Side-chain swaps in a minibinder against a bacterial GIY-YIG protein

The target was a bacterial GIY-YIG domain-containing protein, possibly a single domain of it. Its binding site spanned helices, strands and loops, with exposed tyrosines among many lysines and arginines.

Target sequence: MTGFVYILQSLKNKRYYIGSTSNISRRLEEHNAGESKYTNLTKPFDLVYFQKYDSLTKARQIEYKLKKLKSKIIIKKIIGEKYIKMDP

Starting minibinder, 77 residues: QSVEEIIEEIVEIARRLLRAGRATEEVLLRELSTVPGVRVEVFEGYDDNGRVEYIDVRLYFPGEEDYIDIDVYFLLQ

Structure prediction before any mutation:
Amino acid sequence: MTGFVYILQSLKNKRYYIGSTSNISRRLEEHNAGESKYTNLTKPFDLVYFQKYDSLTKARQIEYKLKKLKSKIIIKKIIGEKYIKMDP
Amino acid sequence: QSVEEIIEEIVEIARRLLRAGRATEEVLLRELSTVPGVRVEVFEGYDDNGRVEYIDVRLYFPGEEDYIDIDVYFLLQ
């Protein structure tokens, strides 16, 4: 039940997108392939960071907290330090 | 109702709210949560100055592990 929190950067507009998944490789391929005409409008994406957690539930909780911080500065800090320092 | 039909309904409501100048996190969450067959979360993304730079609508479908994100501001393009 491994989960991952990941950070993508759009190569089109340079925005950061945070997500979580149980399978990083599959998820990145989905984002870059485009699964519907309404999703992935800013592809292609670069995977700039990811971190493994013991479960997808935990990864989802961490992802939610990161998105609620509403801070690009914290996202850039995580990428530079290669570490998400928070608990669910 | 198919996943694609639900996505189309979500998109149409979001577009209507955008055109009306009412597409805030709270309004999007409330209105989109009325659509059956999907669980909705809404997230705002911010620029370096603290302005809302984008809004993601996140869709969870029953039986699907991964969610789908829709960037609301691209719906007008």

All structures and binding effects here were computed rather than measured, and may not hold in reality. Each round made one or two swaps in the template, meaning the best binder so far.

1. D66N changed a binder loop aspartate that contacted target T21 and R27, formed a salt bridge with R26 and lay near the like-charged E30. Predicted affinity was about the same, and the template stayed. Asparagine kept the T21 and R27 contacts, so losing both the attraction to R26 and the repulsion from E30 may have evened out.

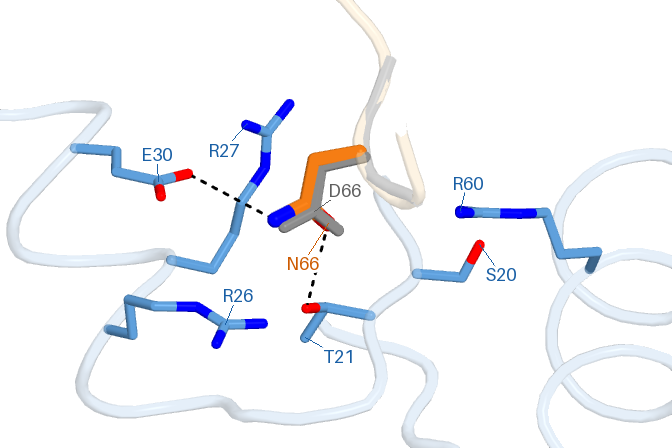
D66N, with the old side chain gray, the new one orange and target residues, including T21, R26, R27 and E30, blue. These views use one predicted model apiece and draw its polar contacts as dashes; only those that persist from model to model count as bonds in the text.

2. V11A shortened a first-helix valine resting on target Y38, and Y46K replaced a first-strand tyrosine lying against target K70. The pair was computed to be unfavorable and was dropped. The binder could no longer be placed reliably. Less nonpolar cover for Y38 or a positive charge beside K70 could have been responsible.

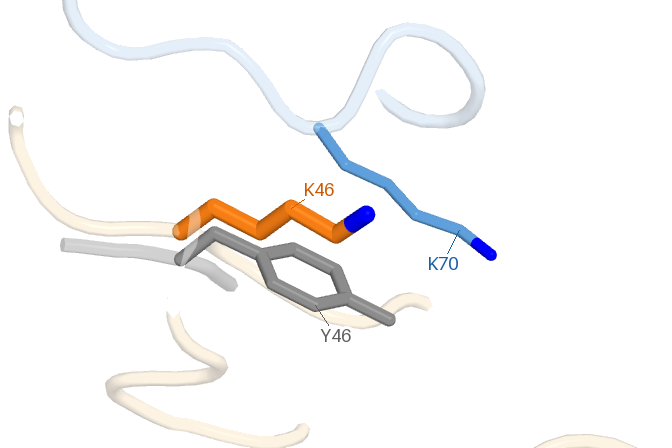
Y46K beside target K70.

3. V11L and Y46F changed the same valine on target Y38 and tyrosine on target K70. Predicted affinity was far higher, and both swaps entered the template. Each kept its partner. Elsewhere, binder D56 gained a salt bridge to target R15, while binder E44 lost its bridge to K70 and binder E53 its backbone hydrogen bond to R15. Leucine may have covered the Y38 ring better, and phenylalanine may have suited the lysine's hydrocarbon stem, but neither was tested alone.

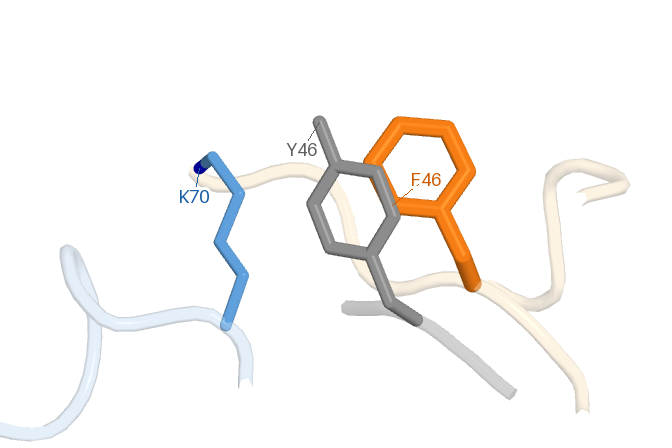
Y46F beside target K70.

4. E4L altered a first-helix glutamate that grazed target Y38, and I68M a third-strand isoleucine that just reached target T39. The variant underperformed badly in silico and was discarded. No dependable binding arrangement emerged, and such faint original contacts did not explain why.

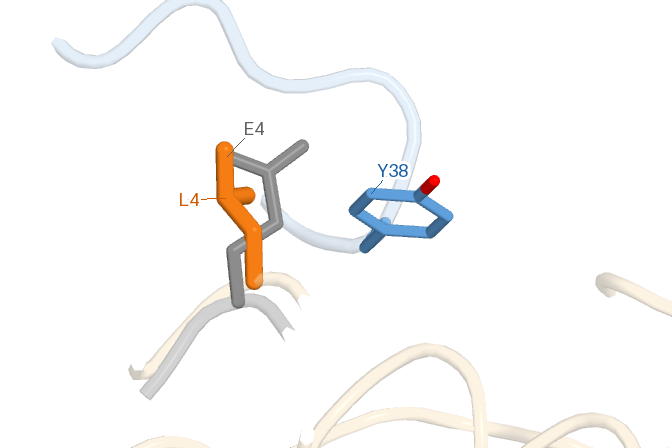
E4L near target Y38.

5. L11V reverted the leucine on target Y38, while F74L replaced a third-helix phenylalanine nestled against target L41 and T42. Together they were expected to hurt, so the template stood. Valine still met Y38, but the new leucine reached only L41, and binder E41 and I70 lost contact with target Y64 and Y38, respectively. The smaller side chains probably filled this patch less well.

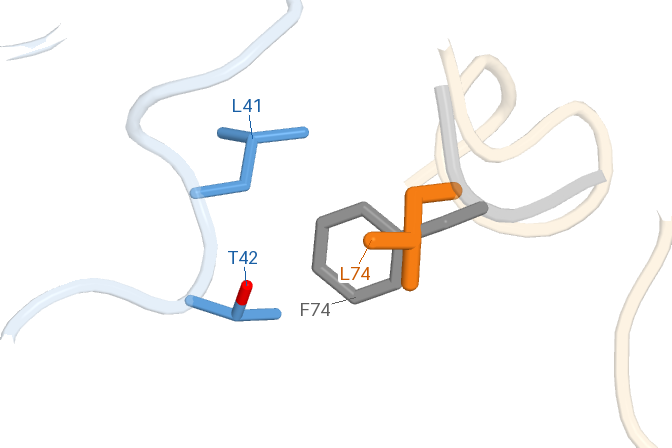
F74L with target L41 and T42.

6. D48N changed a loop aspartate at the fringe of target K72. Y67F changed a loop tyrosine that hydrogen-bonded to target E63 and the S20 backbone, leaned on R60 and E63, and made a backbone hydrogen bond with R27. Predicted affinity was much lower, and neither swap was kept. Binder N48 had no stable partner, while F67 touched target G19 and E63 and retained only the R27 hydrogen bond. The missing hydroxyl was the likelier cause, though it was not isolated.

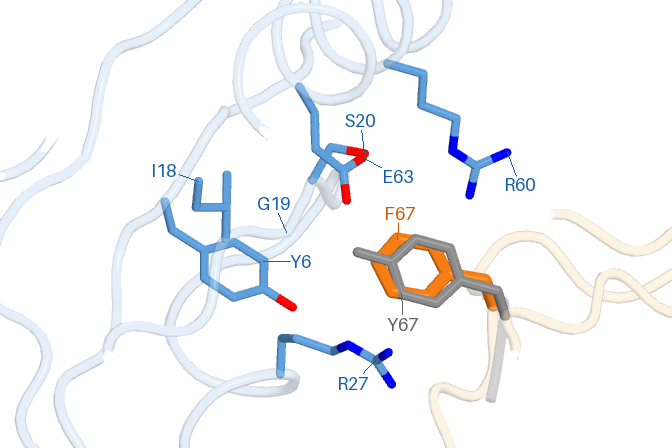
Y67F among target G19, S20, R27, R60 and E63.

7. L11V again shortened the leucine on target Y38, now with E65D at a loop glutamate that hydrogen-bonded to target S22 and contacted L56 and R60. This combination was computed to be strongly unfavorable and was set aside. Valine stayed on Y38, and aspartate held L56 and R60 but lost S22. Its shorter reach may have added to any cost of the valine.

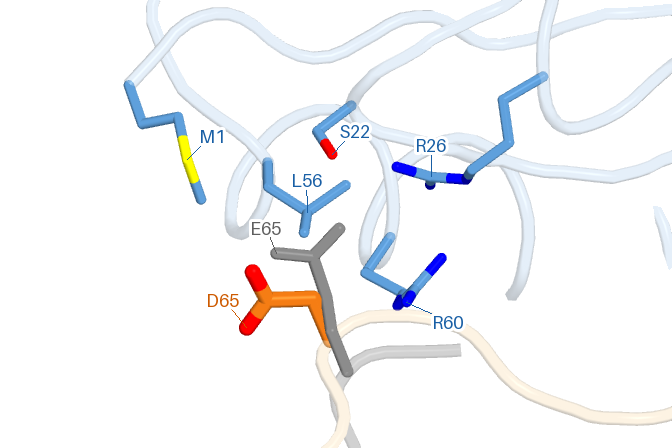
E65D with target S22, R26, L56 and R60.

8. D71E lengthened a third-strand aspartate that formed a salt bridge with target R15. The swap was expected to hurt greatly, so aspartate remained. The modelled complex became uncertain. Since the charge was unchanged, the spacing here probably left little room for an extra methylene group.

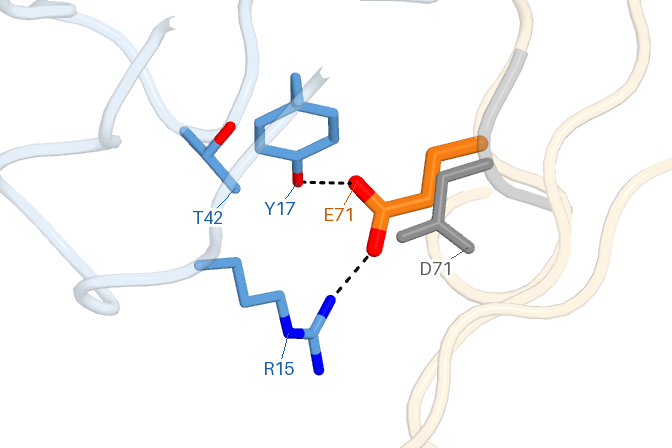
D71E with target R15, Y17 and T42.

9. E25Y replaced a second-helix glutamate paired with target K68 and K70. R58K replaced a second-strand arginine that bridged to target E63 and lay along the like-charged K67. In silico, the design underperformed the template by a wide margin and was dropped. Its placement was unreliable, perhaps because tyrosine could not balance the lysines or because lysine lacked arginine's reach and forked tip.

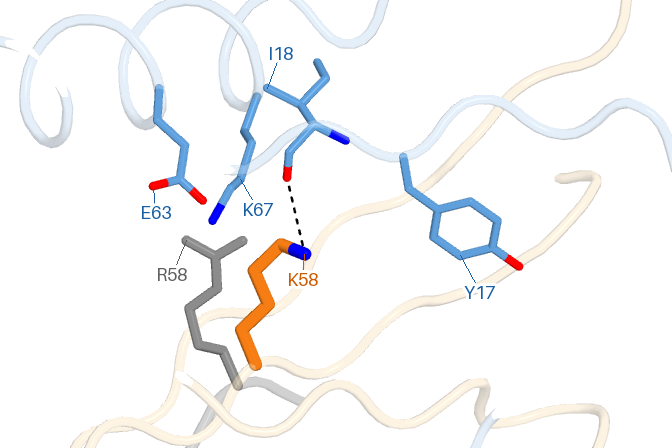
R58K near target E63 and K67.

10. D66E extended the loop aspartate that paired with target R26, touched R27 and sat close to E30. The swap was computed to be favorable and joined the template. Glutamate formed salt bridges with target R26, R27 and R60, hydrogen-bonded to T21 and no longer crowded E30. The added length apparently carried the charge into the arginine cluster.

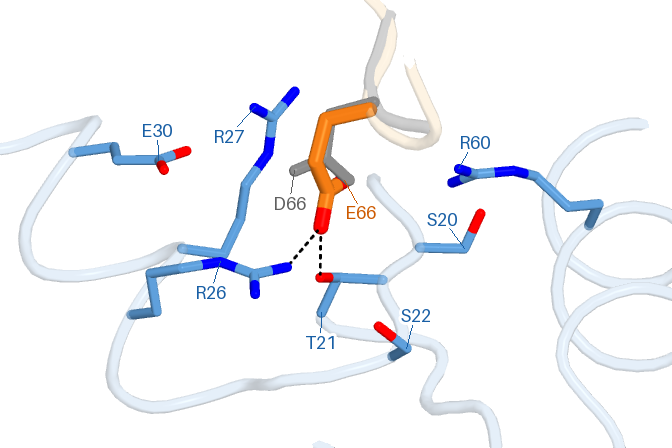
D66E among target T21, R26, R27, E30 and R60.

11. E44Y changed a first-strand glutamate with a backbone hydrogen bond to target K70, and E66W changed the glutamate among target R26, R27 and R60. Predicted affinity was far lower, leaving the template as it was. No trustworthy complex was obtained. A bulky, neutral ring plausibly suited the arginines poorly, although E44Y may have contributed.

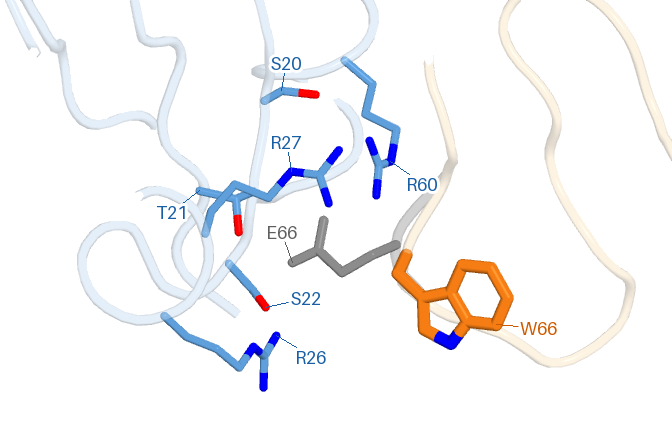
E66W with target T21, R26, R27 and R60.

12. F46K replaced the phenylalanine on target K70, and R58E reversed the charge of the arginine between target E63 and K67. The pair was expected to hurt severely and was not retained. Binder K46 still lay against K70, while E58 gained a salt bridge to K67 but faced the negative E63. Binder D56 also lost its bridge to target R15. Like charges at both sites may have outweighed the new attraction.

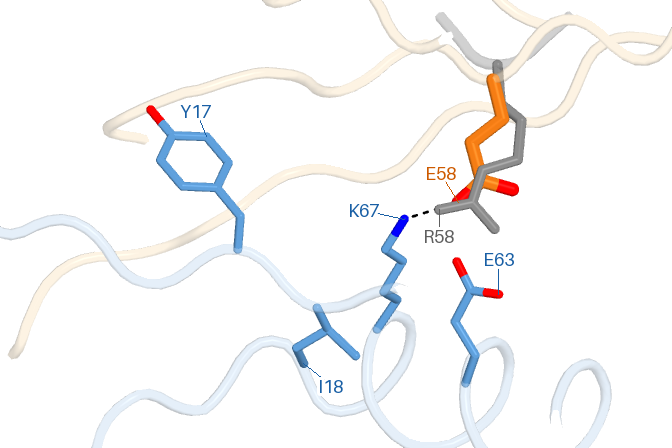
R58E near target E63 and K67.

13. Y54E changed a second-strand tyrosine resting on target R15, and E65L changed the loop glutamate contacting target S22, R26, L56 and R60. Computed to be highly unfavorable, the swaps were discarded. Binder E54 added a salt bridge to R15, whereas L65 touched target M1 and kept L56 and R60 but gave up S22 and R26. Those polar losses, and that of the bridge from binder D56 to R15, probably exceeded the gains.

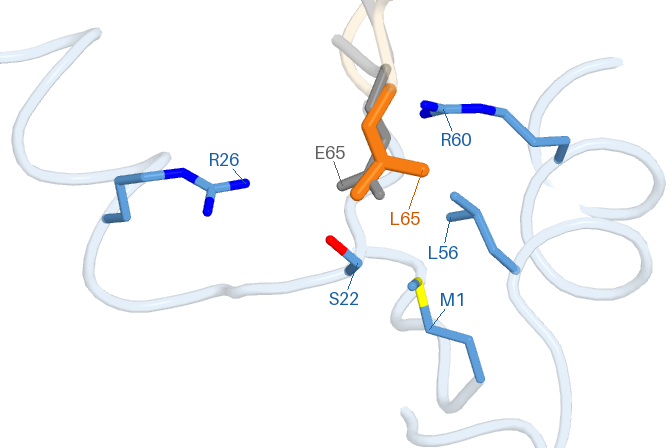
E65L with target M1, S22, R26, L56 and R60.

14. I70L moved the branch point of a third-strand side chain that sat against target Y38. Predicted affinity was lower, and isoleucine stayed. Leucine still touched Y38, though binder E44 lost its backbone hydrogen bond to target K70. The local contacts offered no clear explanation, but isoleucine's preference for strands may have mattered.

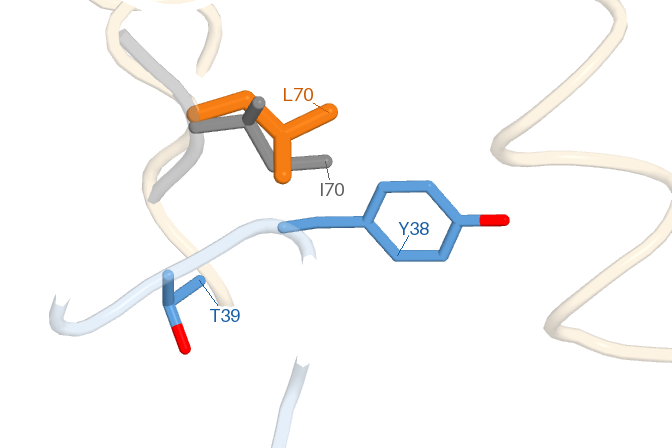
I70L beside target Y38 and T39.

15. E25P replaced the second-helix glutamate that bridged to target K68 and K70. It underperformed heavily in silico and was not carried forward. Proline made no lasting contact, and binder E8, E41 and F43 lost packing against target Y38, Y64 and K68, respectively. New salt bridges elsewhere apparently could not offset the missing charge or a possible distortion of the helix.

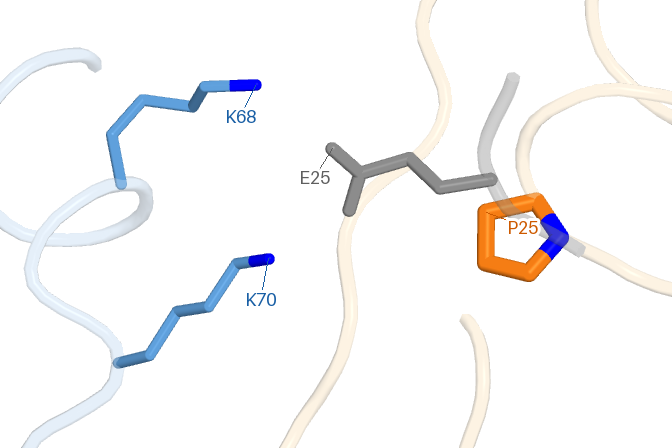
E25P with target K68 and K70.

16. I7N exchanged a first-helix isoleucine lying on target Y38 for asparagine. This was expected to hurt a great deal, and the template was unchanged. Asparagine still reached Y38, but binder E8 no longer packed there and binder E44 lost its bond to target K70. A polar amide was probably a poor substitute for hydrocarbon against the ring.

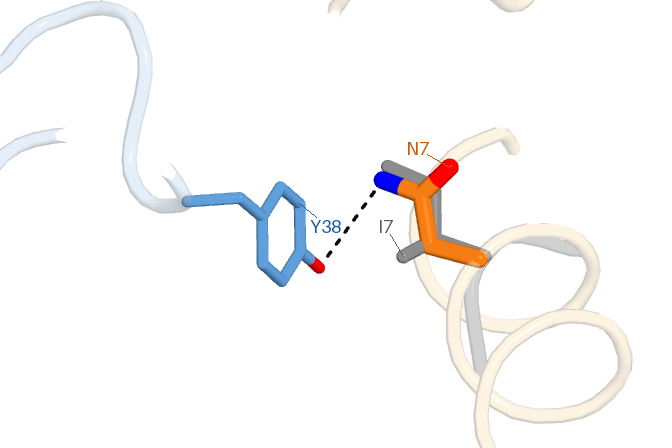
I7N beside target Y38.

17. Y67S replaced the loop tyrosine contacting target S20, R27, R60 and E63, while D69Y replaced a third-strand aspartate hydrogen-bonded to target Y17. With predicted affinity much lower, both were dropped. The binder's position became uncertain. Serine may have been too short to span the tyrosine's partners, or the new ring too large beside Y17.

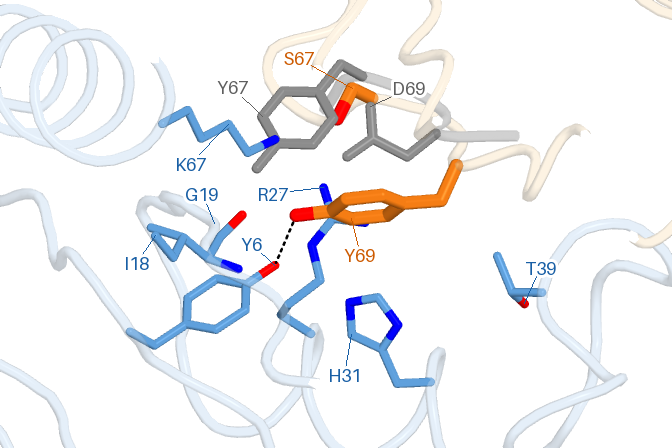
Y67S and D69Y among target Y6, I18, G19, R27, H31, T39 and K67.

The best design overall came from round 10 and carried V11L, Y46F and D66E. Its predicted affinity was far higher than that of the starting binder, and its interface was modelled with confidence.

Final sequence: QSVEEIIEEILEIARRLLRAGRATEEVLLRELSTVPGVRVEVFEGFDDNGRVEYIDVRLYFPGEEEYIDIDVYFLLQ

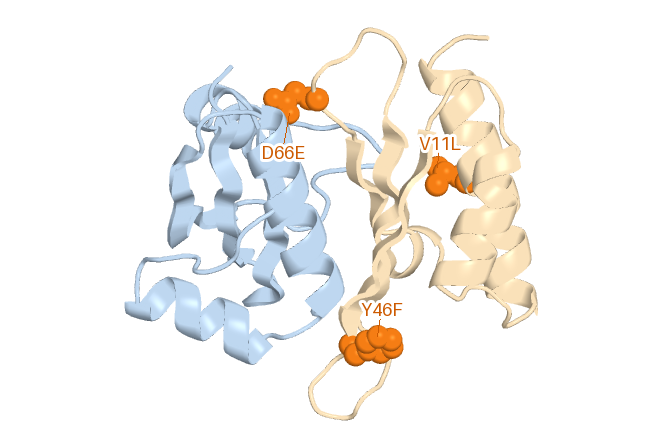
The final complex, with the target pale blue, the binder pale orange and the side chains changed by V11L, Y46F and D66E as orange spheres.

The predictions favored nonpolar cover for target Y38, supplied by binder I7, L11 and I70. The best design also placed aromatic binder F74 on target L41 and T42, and binder F46 on target K70, though the evidence for L11, F46 and F74 came only from paired swaps.

Against the target's positive residues, they favored acids of particular lengths: glutamate at binder position 66 for R26, R27 and R60, aspartate at 71 for R15, and glutamate at 25 for K68 and K70. Paired swaps also suggested keeping binder E65 for target S22 and R26, binder Y67 for target S20 and E63, and binder R58 for target E63. The predictions argued against smaller or polar side chains on Y38, lysine facing K70, proline at binder position 25 and bulky rings in place of the interface acids.